# Side-chain swaps in a nanobody against a SnoaL-like polyketide cyclase

This site on a bacterial SnoaL-like polyketide cyclase poses a mixed chemical problem. Its helices and loops place methionines and aromatic rings beside charged side chains and exposed backbone, so a binder must cover nonpolar surface while compensating polar groups for the water they lose.

Target sequence: MTTVRELIGKFETMINTADEALAAELIAEDAIFYAPTQPEPLKGSKGYLAIVYMMRSAFSDVQWHLEDCVAEQDKIAVCWTCTGTHDGNFMGHPATNKSFKVRCMNFYELRNGKFISDIGCPDILGILIQTGMIQP

Starting nanobody: QVQLVESGGGLVQSGDSLRLSCTASGRSIRAFIMGWYRQAPGKRRELVADIGFSDDTNYADSVKGRFTISRDNTKDTVYLQMNSLKPEDTAVYYCNARNNWLLEDYWGKGTQVTVSS

Predicted complex (target, then binder):
Amino acid sequence: MTTVRELIGKFETMINTADEALAAELIAEDAIFYAPTQPEPLKGSKGYLAIVYMMRSAFSDVQWHLEDCVAEQDKIAVCWTCTGTHDGNFMGHPATNKSFKVRCMNFYELRNGKFISDIGCPDILGILIQTGMIQP
Amino acid sequence: QVQLVESGGGLVQSGDSLRLSCTASGRSIRAFIMGWYRQAPGKRRELVADIGFSDDTNYADSVKGRFTISRDNTKDTVYLQMNSLKPEDTAVYYCNARNNWLLEDYWGKGTQVTVSS
Repeated sequence: MTTVRELIGKFETMINTADEALAAELIAEDAIFYAPTQPEPLKGSKGYLAIVYMMRSAFSDVQWHLEDCVAEQDKIAVCWTCTGTHDGNFMGHPATNKSFKVRCMNFYELRNGKFISDIGCPDILGILIQTGMIQP
Repeated sequence: QVQLVESGGGLVQSGDSLRLSCTASGRSIRAFIMGWYRQAPGKRRELVADIGFSDDTNYADSVKGRFTISRDNTKDTVYLQMNSLKPEDTAVYYCNARNNWLLEDYWGKGTQVTVSS
């Protein structure tokens, strides 16, 4: 049993349930995150969960499933499959009630076993096209 | 999608305190920067205070040290505690919920605060 796999499994549970206690356990208080188009940093576990709540507000059933991960020292690269149904406003588009399945890539950094950063590259274009929010 | 309802306004005397509340319905306030704005007659609407996703706060210079913004995410409610009120604080106070990533910007209908000498 590896520490990396245990940490990513807990992280997957945390993002899929918006679990505040688990987020506080996993994420350093001084961690810094950024959401797309949001210039001010999001701090700590509350900041990270705000990103999860932003996704849930547009896609109430959103889920992330671990596809693969690679770890070296205090760095973890993860490939997620992200699914959801567009049932709320997203980027100025009202709900279409169509579903999506896309890949999300994340690069995490740890310090003393806690997450301190997340550089993500979600397939926003795939979400927009699959749900019909835009036409290719 | 989000409805905001303010309460707690009224007529008070200079030096008094009031607490404004704003309750959101429809979606969790955790996904928004929550704020209080005010508009006095003949003036532009101005930011009074906001509270970010991580509970970091900003205040207009004119209210620093007197007003405190806070939120209770479990009740989807944001508060503005207004102490040492001055006649210059007389205005309609509006609740705002904003998210630039979602491109969403919601406003309440406002609550009147009147501070007499």

All structures and binding effects here are computed, not measured. Residues are numbered sequentially along each chain, not by an antibody scheme. Each mutant carries swaps in the nanobody and is compared with the working design, the best one so far.

## 1. Positions 54 and 101

Swapping Ser54 to Tyr and Trp101 to Phe gives a mutant that scores far below the starting design. Originally, Ser54 in CDR2 hydrogen-bonds to the backbone of target Lys43, while Trp101 in CDR3 lies against target Pro36, Met54, Met55 and Phe90. The mutant cannot be placed reliably, and this pair alone does not show which swap is responsible.

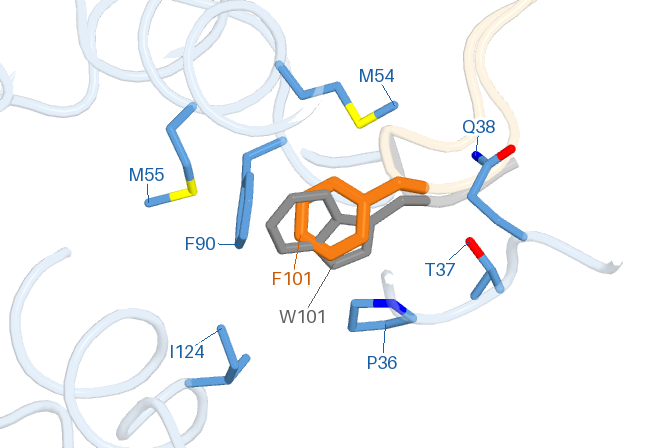
Trp101 to Phe, with the old side chain gray, the new one orange, and target residues including Pro36, Met54 and Phe90 blue. These views use one predicted model apiece and draw its polar contacts as dashes; some don't hold up in repeat predictions, and the text doesn't count them.

## 2. Position 102

With Leu102 to Asn in CDR3, the modelled interface improves. Leucine touches target Phe90 and pairs its backbone with target Met91 and Gly92. Asparagine keeps the Phe90 and Gly92 contacts, reaches target Met54, and hydrogen-bonds to the backbone of target Asn89 and Met91. Its amide probably suits this loop by satisfying backbone groups that a hydrocarbon side chain cannot. The swap is carried forward.

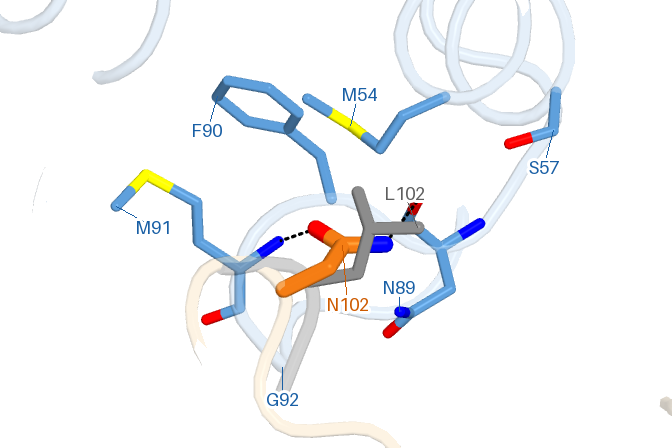
Leu102 to Asn beside target Asn89, Phe90, Met91 and Gly92.

## 3. Position 54

Ser54 to Tyr alone is predicted to be strongly deleterious. The serine hydrogen-bonds to the backbone of target Lys43 and Gly47, whereas the mutant has no dependable binding geometry. A bulky ring plausibly cannot fit so near the target's main chain, which could also account for the first mutant.

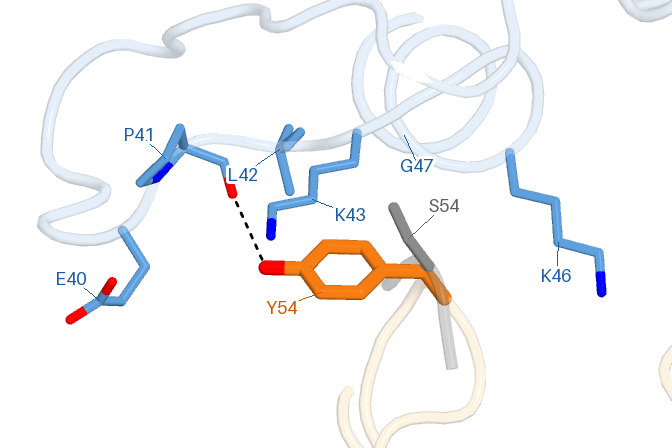
Ser54 to Tyr near target Lys43, Lys46 and Gly47.

## 4. Positions 33 and 102

Ile33 to Phe with Asn102 to Ile scores far below the working design. Ile33 in CDR1 only grazes target Gln38, while Asn102 bonds to the target loop around Met91. The mutant's placement is uncertain. Losing the amide may matter, but so may the added bulk at position 33.

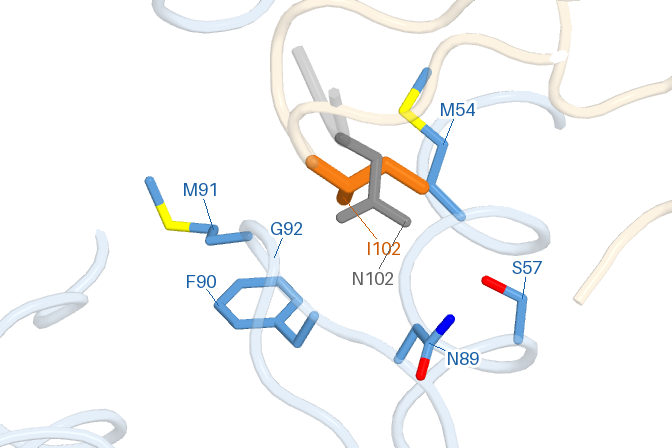
Asn102 to Ile with target Met54, Asn89, Phe90 and Met91.

## 5. Position 30

After the swap of Arg30 to Gln in CDR1, the modelled interface deteriorates. Both side chains rest against target Tyr53, but neutral glutamine loses the salt bridge to target Glu20. The charge appears to matter, since extra nonpolar contacts from binder Phe53 and Trp101 do not compensate.

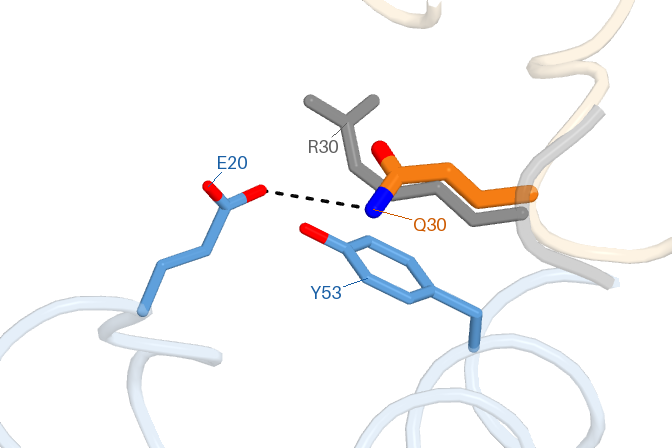
Arg30 to Gln beside target Glu20 and Tyr53.

## 6. Position 54

Ser54 to Thr is predicted to be deleterious. Threonine touches target Lys46 but lacks serine's hydrogen bonds to the backbone of target Lys43 and Gly47. Although the hydroxyl remains, the added methyl group may keep it from approaching at the same angle.

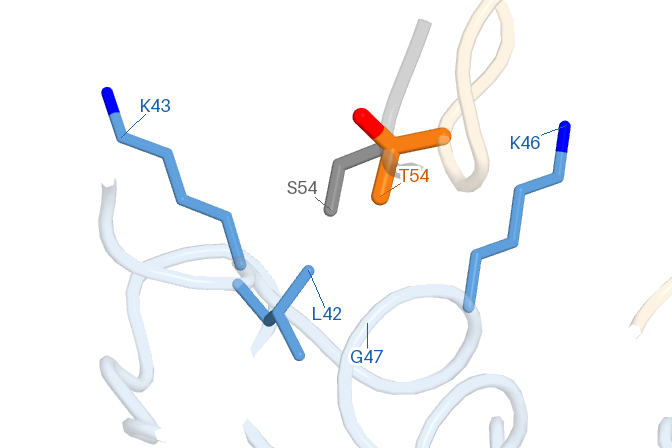
Ser54 to Thr among target Leu42, Lys43, Lys46 and Gly47.

## 7. Positions 101 and 104

The mutant combining Trp101 to Thr and Glu104 to Gln in CDR3 scores above the working design. Threonine gives up tryptophan's contacts with target Ala35, Pro36 and Ile51, keeps target Met54, touches target Phe90 and pairs its backbone with target Met91. Gln104 rests against target Asn89, to which glutamate hydrogen-bonds. Binder Arg27 also gains bonds to the backbone of target Arg56 and Ser57.

A smaller residue at 101 may let the loop settle differently, although neither swap can be credited alone. Both join Asn102 in the working design.

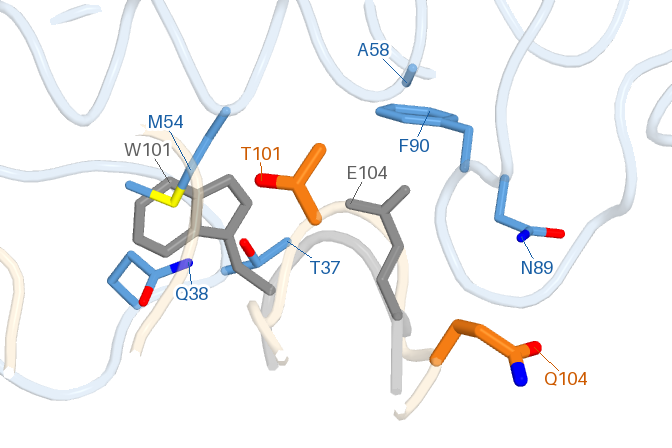
Trp101 to Thr and Glu104 to Gln near target Met54, Asn89 and Phe90, with the old binder laid onto the new pose.

## 8. Positions 99 and 101

Asn99 to Leu with Thr101 to Ile makes the modelled interface deteriorate sharply. In CDR3, Leu99 still touches target Met54 but loses the hydrogen bond to target Ser57. Ile101 contacts target Pro36 and Thr37 in place of Met54, Phe90 and Met91. Binder Asn102 and Tyr106 also lose bonds to target Asn89, suggesting that the more hydrophobic pair displaces the loop.

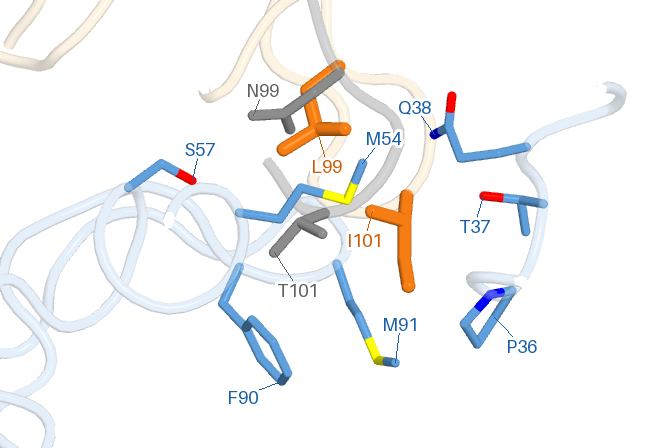
Asn99 to Leu and Thr101 to Ile with target Pro36, Thr37, Met54 and Ser57.

## 9. Position 30

Arg30 to Phe scores far below the working design. Arginine engages target Glu20 and Tyr53, and no credible arrangement emerges for the mutant. Phenylalanine cannot form the salt bridge. Since glutamine costs less in an earlier background, the rigid ring may also fit poorly.

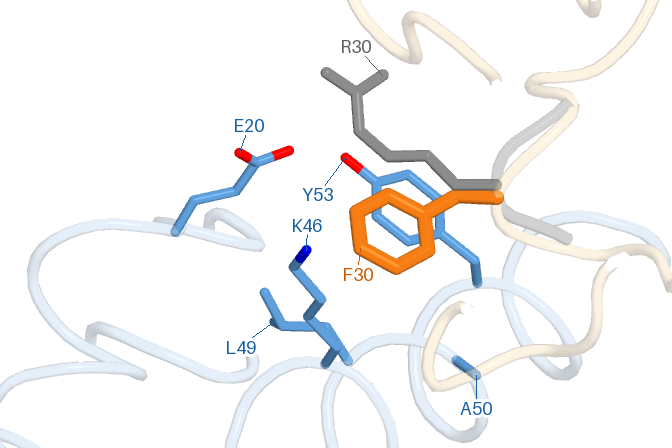
Arg30 to Phe near target Glu20, Ala50 and Tyr53.

## 10. Positions 55 and 100

Together, Asp55 to Glu and Asn100 to Gln are predicted to be deleterious. Each lengthens a side chain by one methylene. Glu55 in CDR2 preserves the salt bridge to target Lys46. Gln100 in CDR3 keeps its main-chain bond to target Thr37, but its side chain leaves that residue's backbone for target Pro39. That lost bond is a plausible cost, though binder Asp56 also approaches the like-charged target Glu40.

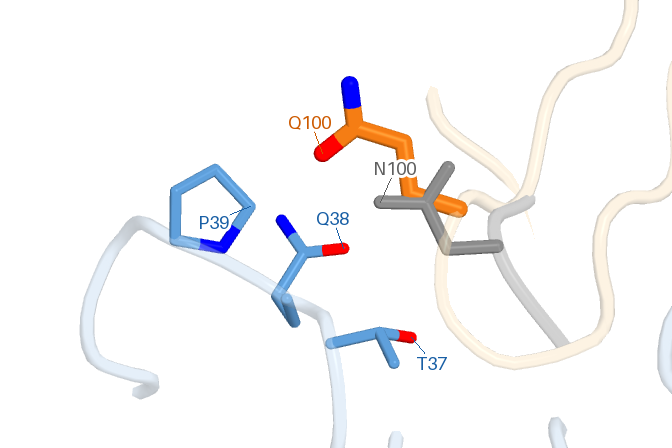
Asn100 to Gln beside target Thr37, Gln38 and Pro39.

## 11. Position 55

The Asp55 to Phe mutant scores below the working design. The ring lies against target Lys46 in place of the salt bridge, with no contact changes elsewhere. This lysine appears better served by an opposite charge than by nonpolar contact.

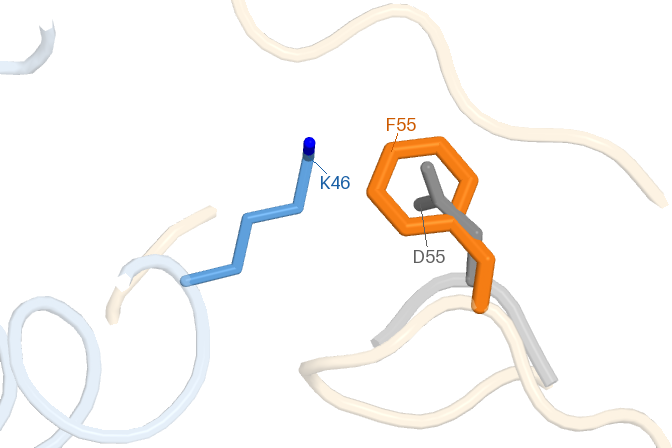
Asp55 to Phe next to target Lys46.

## 12. Positions 30 and 31

With Arg30 to Ser and Ala31 to Leu, the modelled interface deteriorates greatly. Both original CDR1 residues touch target Tyr53, and the mutant's contacts cannot be assigned with confidence. Serine cannot replace the salt bridge to target Glu20, and leucine may crowd the helix, but these effects are not separated.

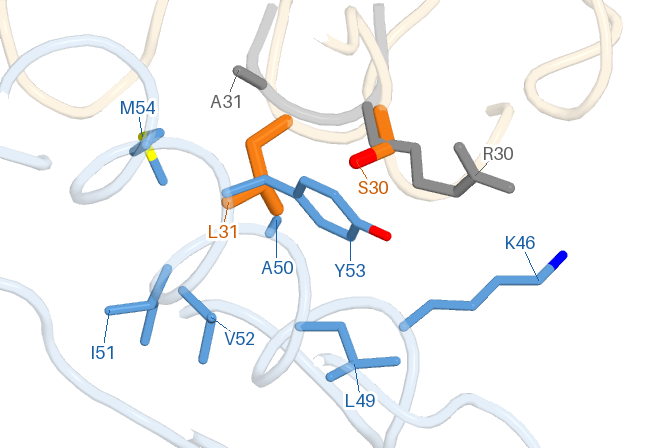
Arg30 to Ser and Ala31 to Leu near target Ala50, Tyr53 and Met54, with the mutant laid onto the earlier design's pose.

## 13. Positions 31 and 53

Ala31 to Ile with Phe53 to Gly is predicted to be highly deleterious. Binder Phe53 in CDR2 covers target Leu42, Ala50 and Met54, and glycine has no side chain to do so. Isoleucine also adds bulk where alanine meets target Tyr53. Either could contribute, as the model finds no convincing placement.

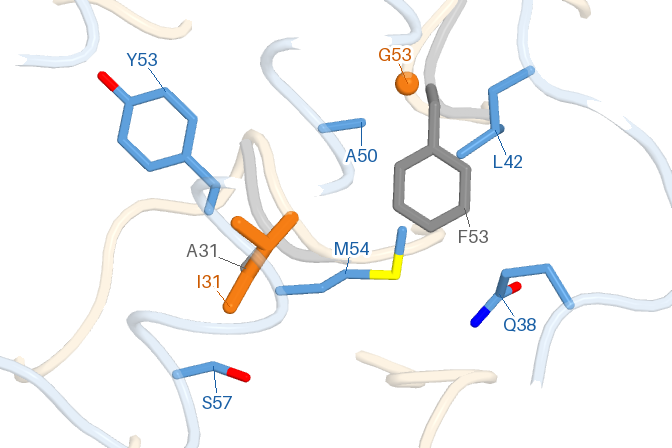
Ala31 to Ile and Phe53 to Gly near target Leu42, Ala50, Tyr53 and Met54, with the mutant superposed on the earlier design's pose.

## 14. Positions 100 and 104

Swapping Asn100 to Tyr and Gln104 to Glu yields a mutant that scores far below the working design. Tyrosine trades the hydrogen bonds to target Thr37 for contact with target Pro39, while Glu104 still touches target Asn89. Binder Arg27 loses its bonds to the backbone of target Arg56 and Ser57. The local change is greater at position 100, but the restored charge may contribute.

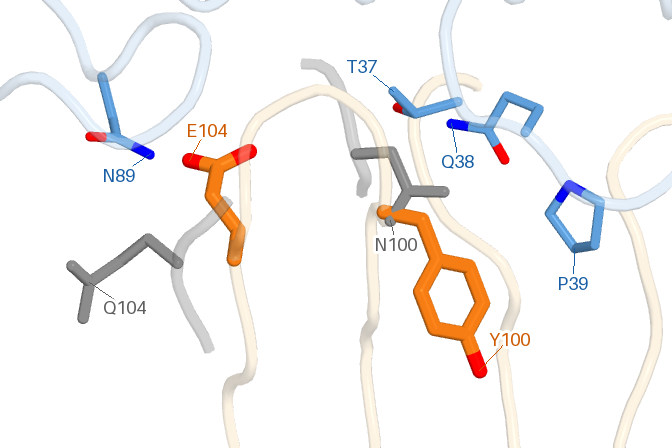
Asn100 to Tyr and Gln104 to Glu with target Thr37, Pro39 and Asn89.

## 15. Positions 30 and 54

Arg30 to Leu with Ser54 to Asp is predicted to be strongly deleterious. Leucine removes the charge that pairs with target Glu20, while Ser54 has no stable target contact in the working design. The mutant's orientation is unresolved, so the lost salt bridge is only a likely cause, and a penalty from aspartate remains possible.

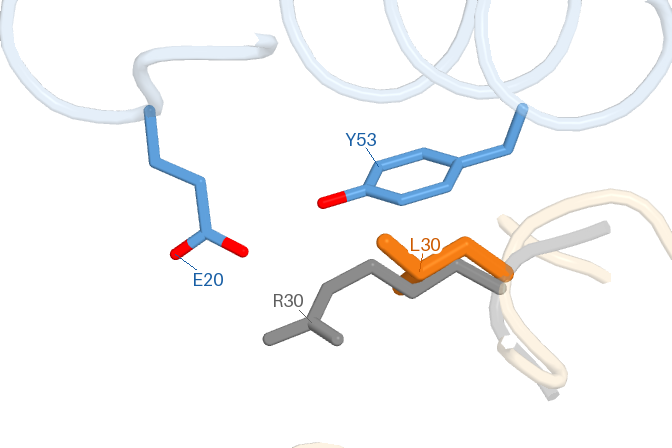
Arg30 to Leu beside target Glu20 and Tyr53, with the mutant laid onto the earlier design's pose.

## 16. Positions 27 and 99

On swapping Arg27 to His and Asn99 to Ala, the modelled interface deteriorates severely. Arg27 in CDR1 forms a salt bridge with target Asp87 and bonds to the backbone of target Arg56, Ser57 and Asp87. The shorter histidine merely touches Ser57. Ala99 loses target Met54 and Ser57 and only brushes target Gln38. Both swaps remove polar contacts, so either may explain the drop.

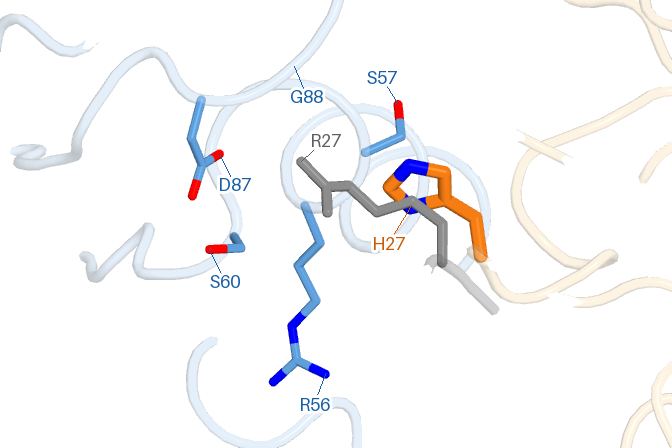
Arg27 to His near target Arg56, Ser57 and Asp87.

## The final design and what the target favors

The best design carries Trp101 to Thr, Leu102 to Asn and Glu104 to Gln. It scores far above the start, and its interface is predicted with moderate confidence.

Final nanobody: QVQLVESGGGLVQSGDSLRLSCTASGRSIRAFIMGWYRQAPGKRRELVADIGFSDDTNYADSVKGRFTISRDNTKDTVYLQMNSLKPEDTAVYYCNARNNTNLQDYWGKGTQVTVSS

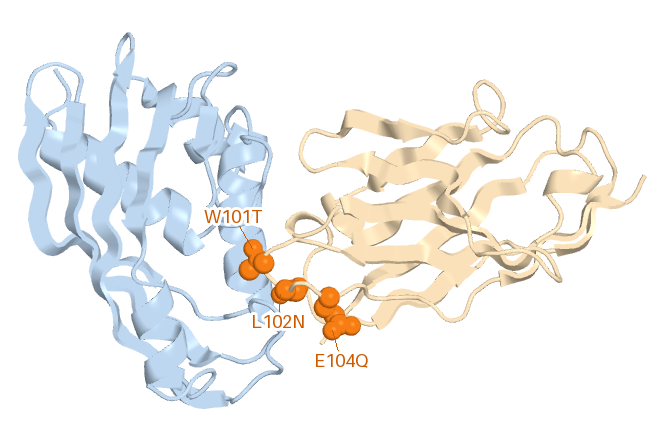
The whole final complex, with the target pale blue, the binder pale orange and side chains that differ from the start as orange spheres.

The predictions favor complementary charges: binder Arg30 against target Glu20 and binder Asp55 against target Lys46, each supported by single swaps. They also favor a small amide at binder position 102, facing the backbone of the target loop from Asn89 to Gly92.

Paired swaps give less direct support to the other positions. They suggest a long cation at 27 for target Asp87, a small residue at 31, and an aromatic ring at 53 over target Leu42, Ala50 and Met54. In CDR3 they point to neutral polar side chains: Asn99 for target Ser57, Asn100 for target Thr37, and Thr101 together with Gln104.

The changes to avoid, by these predictions, are removing the salt bridges, enlarging binder Ser54, and replacing the short polar residues of CDR3 with larger hydrophobic ones.